The surface covered by this nanobody lay on a SPOR domain-containing protein from Neptunomonas and took in two helical stretches, the edge of a strand and the adjoining loops. All structures and binding effects described here were predicted by a model, and none was measured in an experiment.

Target sequence: MEPVKVAASGPASKWLKEDQLLAWPAKGYTLQLLGARSEQSVAQFMAGLNNRDKLYYFRTVYKGAPWHVVVYGQYSDRTAANRAVSTLPEELKRLKPWARSIRGVQLDIKKK

Starting nanobody: QVQLVESGGGLVQPGGSLRLSCAASGFTEDIILQSWVRQAPGEGFEWVSSISLSGNTTDGDSAKGRFTTSRDDAKNTLYLQMSNLQPEDTGVYYCATLFAGRGGEIESSWGQGTQVTVSS

Modelled complex:
């Protein structure tokens, strides 16, 4: 068994919820809110919100470089995820969220 | 292109007060959050407070009870009122704006910062 890589400490590391995301049913859906090249941008985003209960941050790699992603909520299917967009606070709607499979999220987490 | 210019820093004795300003120009409708962030010598960045477009503020632990963030929309200016300053508050204070870019990528613009020094 290979050891699990320990994520490097960074400005948003306290917000990581990769273990929770990996435990979700792969056939489910979430809403992707944002991506960022900078972990500092994620830290600014997460710290600046009043309520983070449904926010899940994970790290991945995109085109050979670190990539940072925040997703919102857990849904049984794409239709449920899409309906949830209309109920989001305006700040989150402005990010133009899109429904993303949990399998896709889990594969991205494992790329590192 | 968004430009952010901080001002109002300076030298103050412990217990003193300062009001920082951040003049913004060139911003677009894509703004998500505006924030104050500080950096003490030899340390990483510490989030101080944020204000949303709807005017809701969120304060970091170091700011609660001492610092108040506000915005004047007519002047496109963000403010940080600091009171009861202590030497631990010494650092460079930055105004930072998060905005949505292409393809759902978020980006931030930062000013050059204003120095706050609390020393007897």
């Amino acid at each position: 068994m290979e050891p699990v890589k320990v994520a490097a400490s960074g400005p948003a590391s306290k917000w990581l919820k990769e273990d929770q995301l990996l435990a979700w049913p792969a056939k489910g859906y979430t809403l992707q809110l944002l991506g960022a090249r900078s972990e500092q941008s994620v830290a600014q985003f997460m710290a600046g919100l009043n309520n983070r209960d449904k926010l899940y941050y994970f790290r991945t790699v995109y085109k050979g470089a670190p990539w940072h992603v925040v997703v919102y909520g857990q849904y049984s299917d794409r239709t449920a995820a899409n309906r949830a967009v209309s109920t989001l606070p305006e700040e989150l709607k402005r990010l133009k969220p899109w429904a993303r499979s949990i399998r896709g999220v889990q594969l991205d987490i494992k790329k590192k | 292109q968004v430009q952010l210019v901080e001002s109002g820093g300076g030298l103050v004795q412990p217990g003193g007060s300062l009001r920082l300003s951040c003049a913004a120009s060139g911003f677009t409708e894509d703004i998500i959050l505006q924030s104050w962030v500080r950096q003490a010598p030899g340390e990483g960045f510490e989030w101080v407070s944020s204000i949303s477009l709807s005017g809701n503020t969120t304060d970091g632990d170091s700011a609660k009870g001492r610092f108040t963030t506000s915005r004047d929309d007519a002047k496109n200016t963000l403010y940080l009122q600091m009171s009861n300053l202590q030497p631990e508050d010494t650092g460079v204070y930055y105004c930072a704006t998060l905005f949505a870019g292409r393809g759902g990528e978020i980006e931030s613009s930062w000013g050059q910062g204003t120095q706050v020094t609390v020393s007897s």

Residues are numbered sequentially along each chain, not by an antibody scheme. In the starting design, CDR3 paired its backbone with target G35 on the strand and set its own L98 against the helix carrying target S41, Q44 and F45. CDR1 and CDR2 reached target G48 at the end of that helix, as well as E91 and R94 on the other. Each variant was compared with the reference, the best design up to that point, which was initially the starting nanobody.

The change S108D, in CDR3, made predicted binding weaker. The serine had only grazed target S41 and Q44, whereas the aspartate formed a hydrogen bond to S41. Elsewhere, binder I32 lost its packing against target R94. One new bond may not have repaid the cost of drawing a charged group partly out of water.

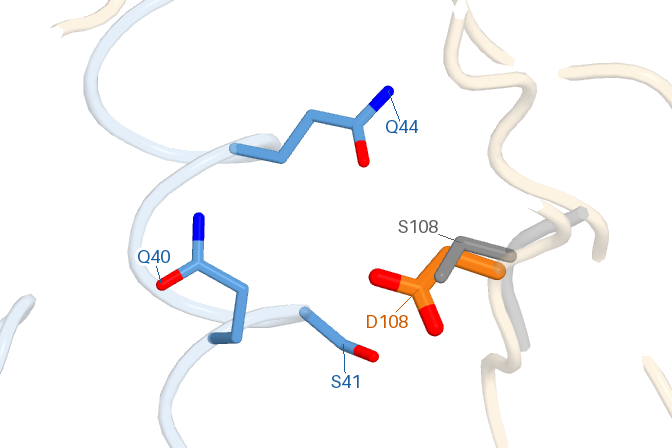
S108D beside target Q40, S41 and Q44, with the old side chain in gray, the new one in orange and target residues in blue. Each close-up shows one of several predicted models, with close polar atoms joined by dashes; some don't hold up in repeat predictions, and the text doesn't count them.

With I106Q, also in CDR3, the design was far less likely to bind, by the model. The isoleucine had rested against target L34, A36 and S41 while its backbone bonded to that of G35. The variant could not be placed reliably on the target, which suggests that a polar amide was a poor substitute in this largely nonpolar spot.

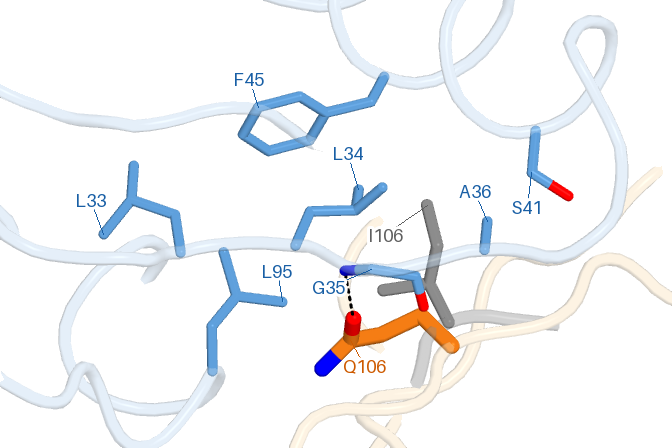
I106Q among target L33, L34, G35, A36, S41, F45 and L95.

T57N, in CDR2, left predicted binding about the same, and the reference was kept. Neither threonine nor asparagine made a lasting contact with the target, so exchanging these small polar side chains probably altered little.

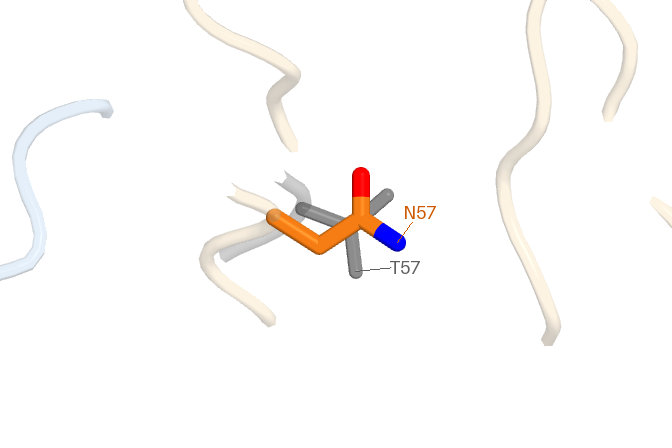
T57N, with no target residue near enough to be drawn.

A variant combining L53G and T57W in CDR2 with L98I and I106Y in CDR3 was strongly disfavored by the calculation. In the reference, binder L53 had leaned on target R94, binder L98 on the helix around Q44, and binder I106 on the strand. Three packing side chains were thus altered at once. No dependable arrangement of the complex emerged, and this variant alone could not assign the blame.

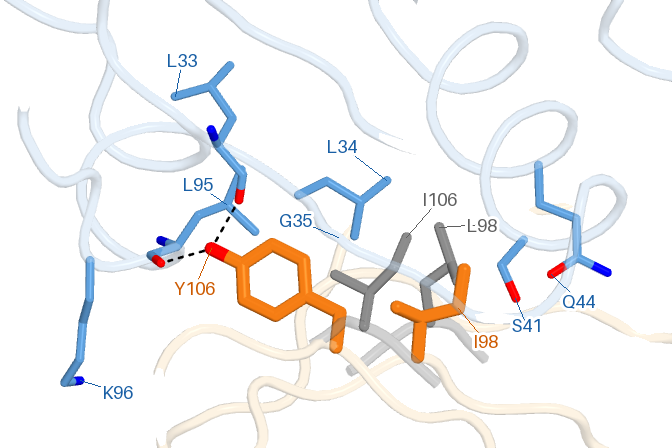
I106Y and L98I with nearby target residues, including L34, G35, S41, Q44 and L95.

The calculation was essentially indifferent to L53Q, which was not adopted. Like the leucine, the glutamine lay against target R94, and it added a hydrogen bond to that residue. Binder I32, however, lost its own contact with R94, so gain and loss may have cancelled.

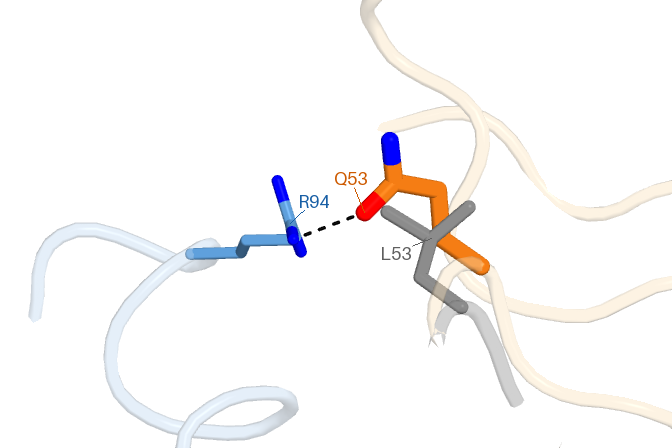
L53Q next to target R94.

When I32E, S54I, T57K and E107L were made together, the modelled interface deteriorated. In CDR1, position 32 traded packing against target R94 and L95 for a salt bridge with R94, while position 54 in CDR2 traded a hydrogen bond to target E91 for simple packing. Binder positions 57 and 107 still made little or no contact. Binder S35 gained a hydrogen bond to target Q44, but some packing on target G48 and A36 was lost. The new bonds apparently did not cover the losses, though no single change was isolated.

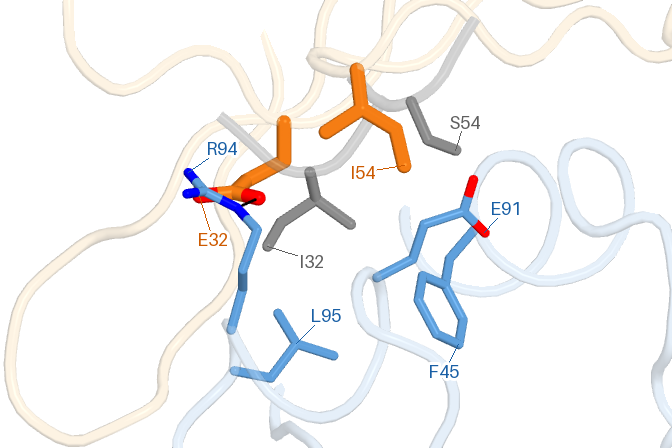
I32E and S54I with target F45, E91, R94 and L95.

T58V, in CDR2, made no clear difference to predicted binding and was set aside. The threonine had touched target G48 and hydrogen-bonded to its backbone. Valine, similar in shape but without a hydroxyl, gave up that bond and lay along target G48, L49 and N50, seemingly an even exchange.

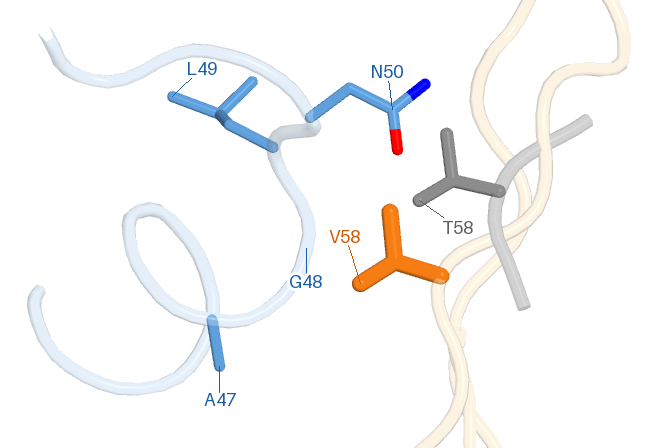
T58V beside target A47, G48, L49 and N50.

Making L33T in CDR1 along with G104T, E105S and I106H in CDR3 left predicted binding much weaker. Binder L33 had covered target F45 and G48, and binder E105 had formed a salt bridge with target R37 while lying against W67. Binder G104 and I106 had both bonded to the backbone of target G35. The model found no trustworthy placement for the variant, plausibly because so much of the segment gripping the strand was replaced together.

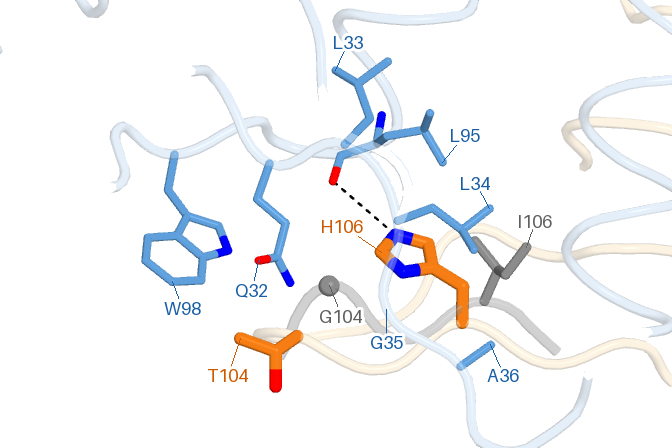
I106H and G104T near target Q32, L33, L34, G35, A36, L95 and W98.

On its own, I106Y caused the modelled interface to deteriorate sharply. The tyrosine kept the contact with target L34 and the backbone bond to G35, but left A36 and S41 and reached over to L95, touching it and bonding to its backbone. Binder G104 lost its bond to target G35, and contacts shifted around binder S35 and W47. The ring was probably too large to let CDR3 sit properly along the strand, and it could have sufficed to spoil the earlier combination containing it.

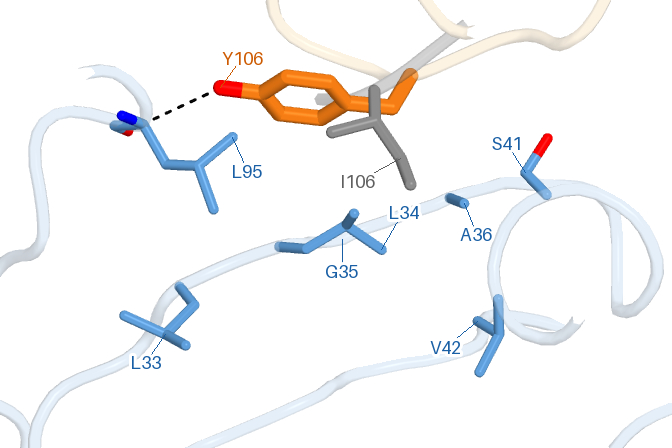
I106Y among target L33, L34, G35, A36, S41, V42 and L95.

The CDR1 change S35H was heavily disfavored by the calculation. Serine had scarcely reached target Q44, and histidine packed against it. Binder L33 also gained contact with target L49, but binder W47 and T58 no longer packed against target G48, nor binder I32 against target R94. The larger side chain may have acted as a wedge, making its own contact at the expense of others.

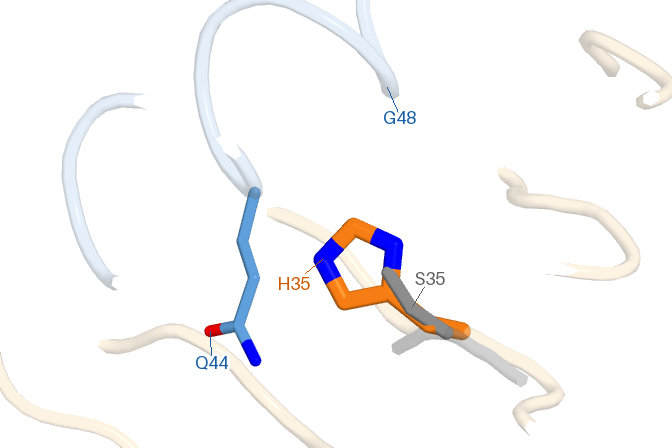
S35H with target Q44 and G48.

A variant carrying S52Y, L53G, L98I and I106F was, by the model, much less likely to bind. Binder S52 had hydrogen-bonded to target E91, and the other three residues had all supplied packing. The new complex was too uncertain for its contacts to be read. Another aromatic ring at position 106 was a reasonable suspect, although phenylalanine was not tested alone.

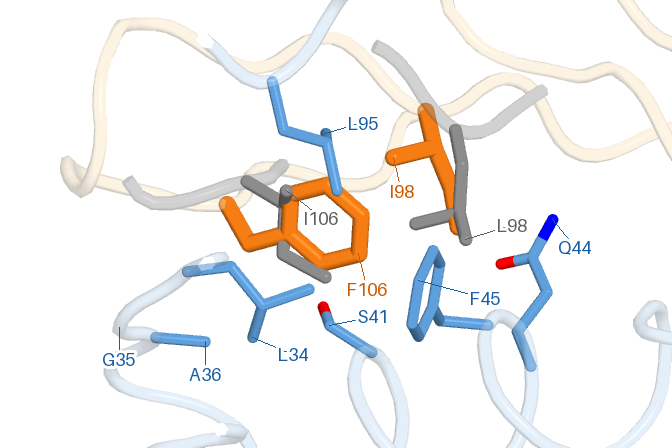
I106F and L98I with target L34, G35, A36, S41, Q44, F45 and L95.

G101R, in CDR3, made predicted binding stronger, and this variant became the reference. Neither glycine nor arginine held a steady contact with the target, so direct contacts did not explain the result. Elsewhere, binder S35 gained a hydrogen bond to target Q44, and binder I32 lost its packing against target R94. Replacing a flexible glycine might have restrained the loop, but that is conjecture.

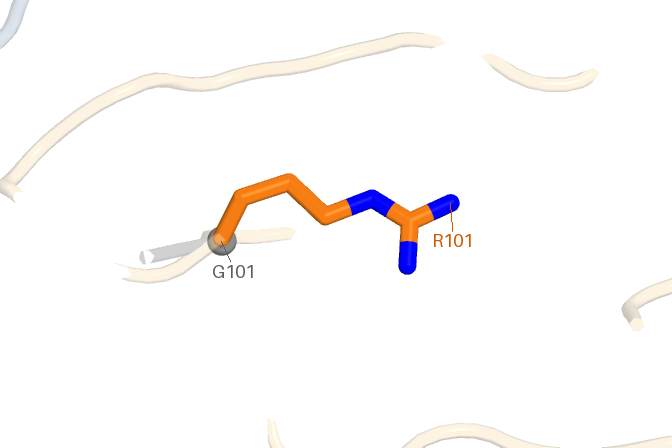
G101R, with no target residue close enough to appear.

With L33Y added to this reference, predicted binding was weaker. Tyrosine touched the same target residues as leucine, F45 and G48, while binder S50 lost its contact with G48. A glycine in a helix lets a partner approach closely, and the bulkier ring may have hindered that approach.

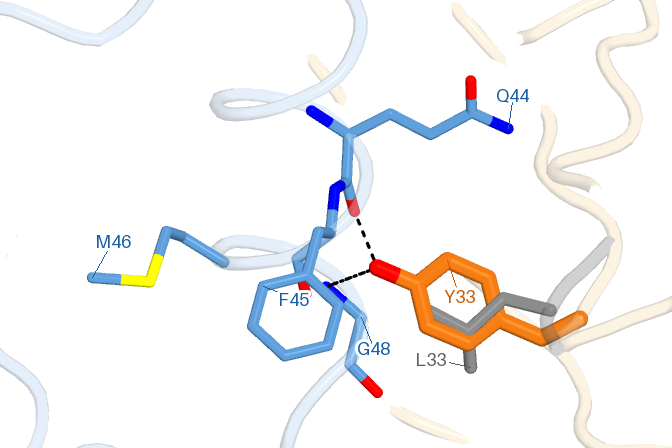
L33Y beside target Q44, F45, M46 and G48.

L53F improved the modelled interface and was carried forward with G101R. Leucine had touched only target R94, whereas phenylalanine spread across E90, E91 and R94. Binder I32 regained its contact with R94, and binder N56 formed a hydrogen bond to target E91. Glutamate and arginine have hydrocarbon stretches beneath their charged tips, and a flat ring probably covered these better than leucine or glutamine had.

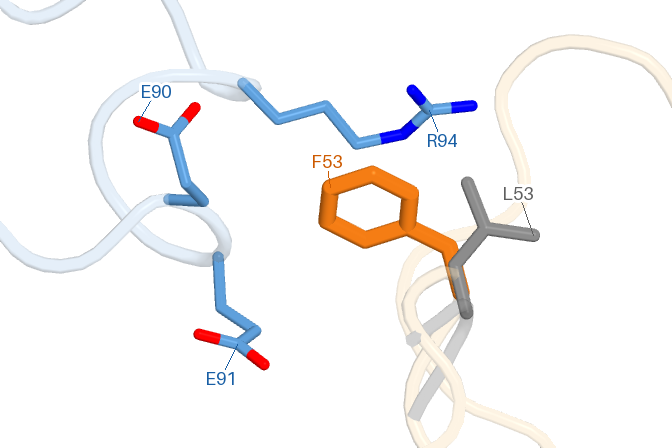
L53F against target E90, E91 and R94.

The combination of D30N, L33I, S52T and I106V was favored by the calculation, and all four changes entered the reference. Binder N30, like the aspartate, only brushed target R94. Binder I33 still covered target F45 and G48, and T52 preserved the hydrogen bond to target E91. The smaller V106 held on to target L34 and G35 but no longer packed against A36 or S41. Meanwhile, framework W47 shifted from target G48 toward A43 and Q44, and binder T58 gained a bond to the backbone of target N50. These conservative changes may have let the nanobody settle a little differently, but none could be credited individually.

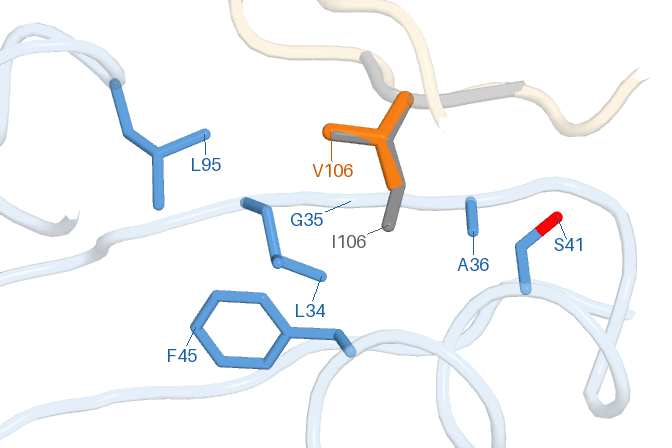
I106V among target L34, G35, A36, S41, F45 and L95.

L98I, made alone, left the design less likely to bind in the model. Leucine had contacted target S41, Q44 and F45, and isoleucine no longer reached F45. Binder W47 also came away from target A43 and Q44, and binder T52 lost its bond to target E91. The two side chains are isomers, so the likely cause was shape: isoleucine branches nearer the backbone and has less bulk at its tip.

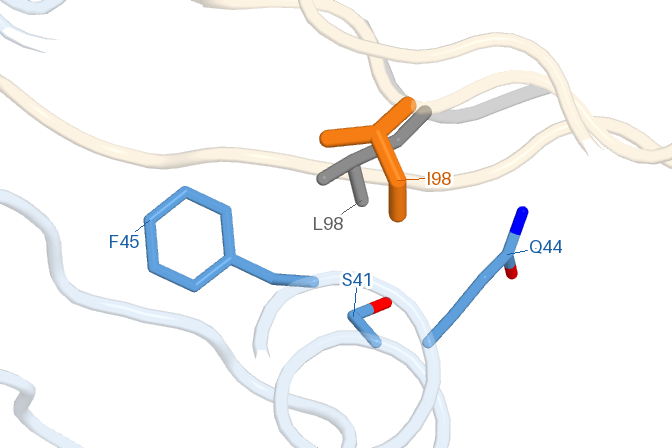
L98I next to target S41, Q44 and F45.

After the change S108A, the modelled interface deteriorated. In the current reference, the serine made hydrogen bonds to target S41 and Q44, plus one from its backbone to S41, whereas alanine only skimmed both residues. Binder E29 gained a backbone bond to target R94, but binder W47 lost packing and T57 lost a backbone bond to target N50. Together with the aspartate result, this suggested that a small, neutral hydroxyl suited position 108.

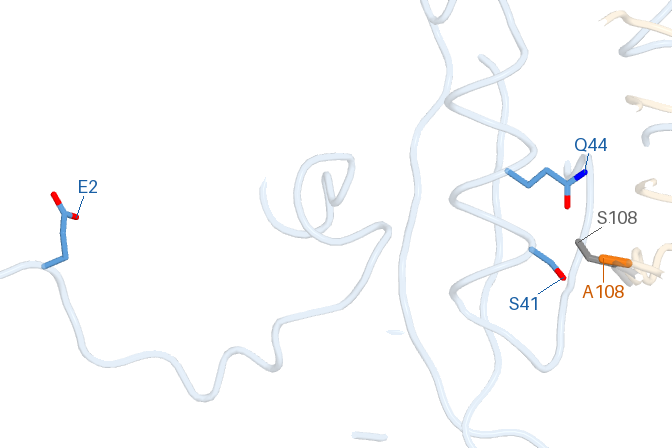
S108A with target E2, S41 and Q44.

Combining I31G, I33Q, T58F and T97Y made predicted binding far weaker. Binder G31 retained the backbone bond to target R94, and position 97 remained marginal to target Q44. Binder Q33 bonded to the backbone of target Q44 and F45 but stopped packing against F45. Binder F58 hardly met target G48, L49 and N50, where threonine had both packed and hydrogen-bonded. Binder I32 also parted from target R94, and S35 from target Q44. The losses at positions 33 and 58 were plausible causes, though neither was isolated.

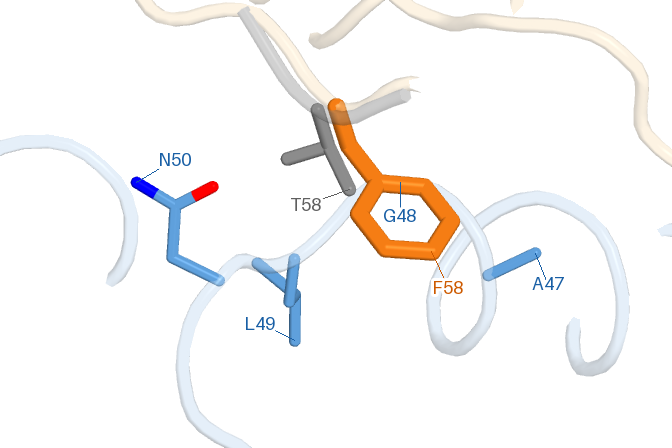
T58F beside target A47, G48, L49 and N50.

The best design overall carried D30N, L33I, S52T, L53F, G101R and I106V. Its predicted binding was far stronger than that of the starting nanobody, and its interface was modelled with confidence.

Final nanobody: QVQLVESGGGLVQPGGSLRLSCAASGFTENIIIQSWVRQAPGEGFEWVSSITFSGNTTDGDSAKGRFTTSRDDAKNTLYLQMSNLQPEDTGVYYCATLFARRGGEVESSWGQGTQVTVSS

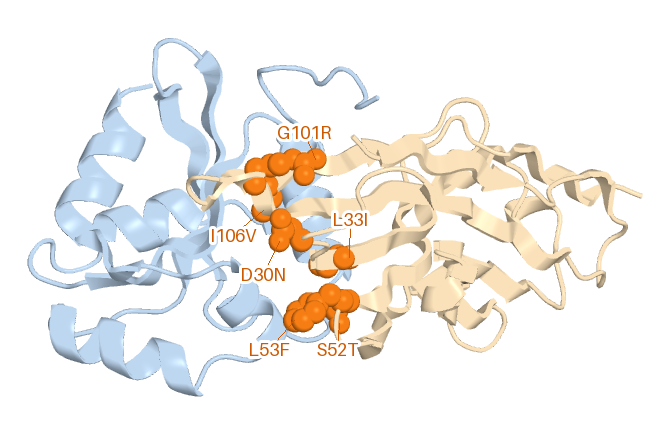
The whole final complex, with the target in pale blue, the binder in pale orange and side chains that differ from the start as orange spheres.

Against this target, the predictions favor a CDR3 that pairs with the backbone of target G35 through binder positions 104 and 106, with E105 beside target R37. They favor a compact aliphatic residue, valine or isoleucine, at binder 106, leucine at 98 to reach target F45, and serine at 108 to bond with target S41 and Q44. Along that same helix, they prefer a small serine at binder 35 and leucine or isoleucine at 33, while threonine at 58 bonds to target G48 and N50. On the other helix, the favored arrangement has phenylalanine at binder 53 across target E90, E91 and R94, isoleucine at 32 against target R94 and L95, and small hydrogen-bonding residues at binder 52, 54 and 56 around target E91. Arginine at binder 101 is also favored, for reasons the contacts leave open.

The predictions argue against glutamine or tyrosine at binder 106, rings at 33 and 35, isoleucine at 98, and aspartate or alanine at 108. They also caution against judging a change by one new contact, since several disfavored variants gained one while losing others across the interface.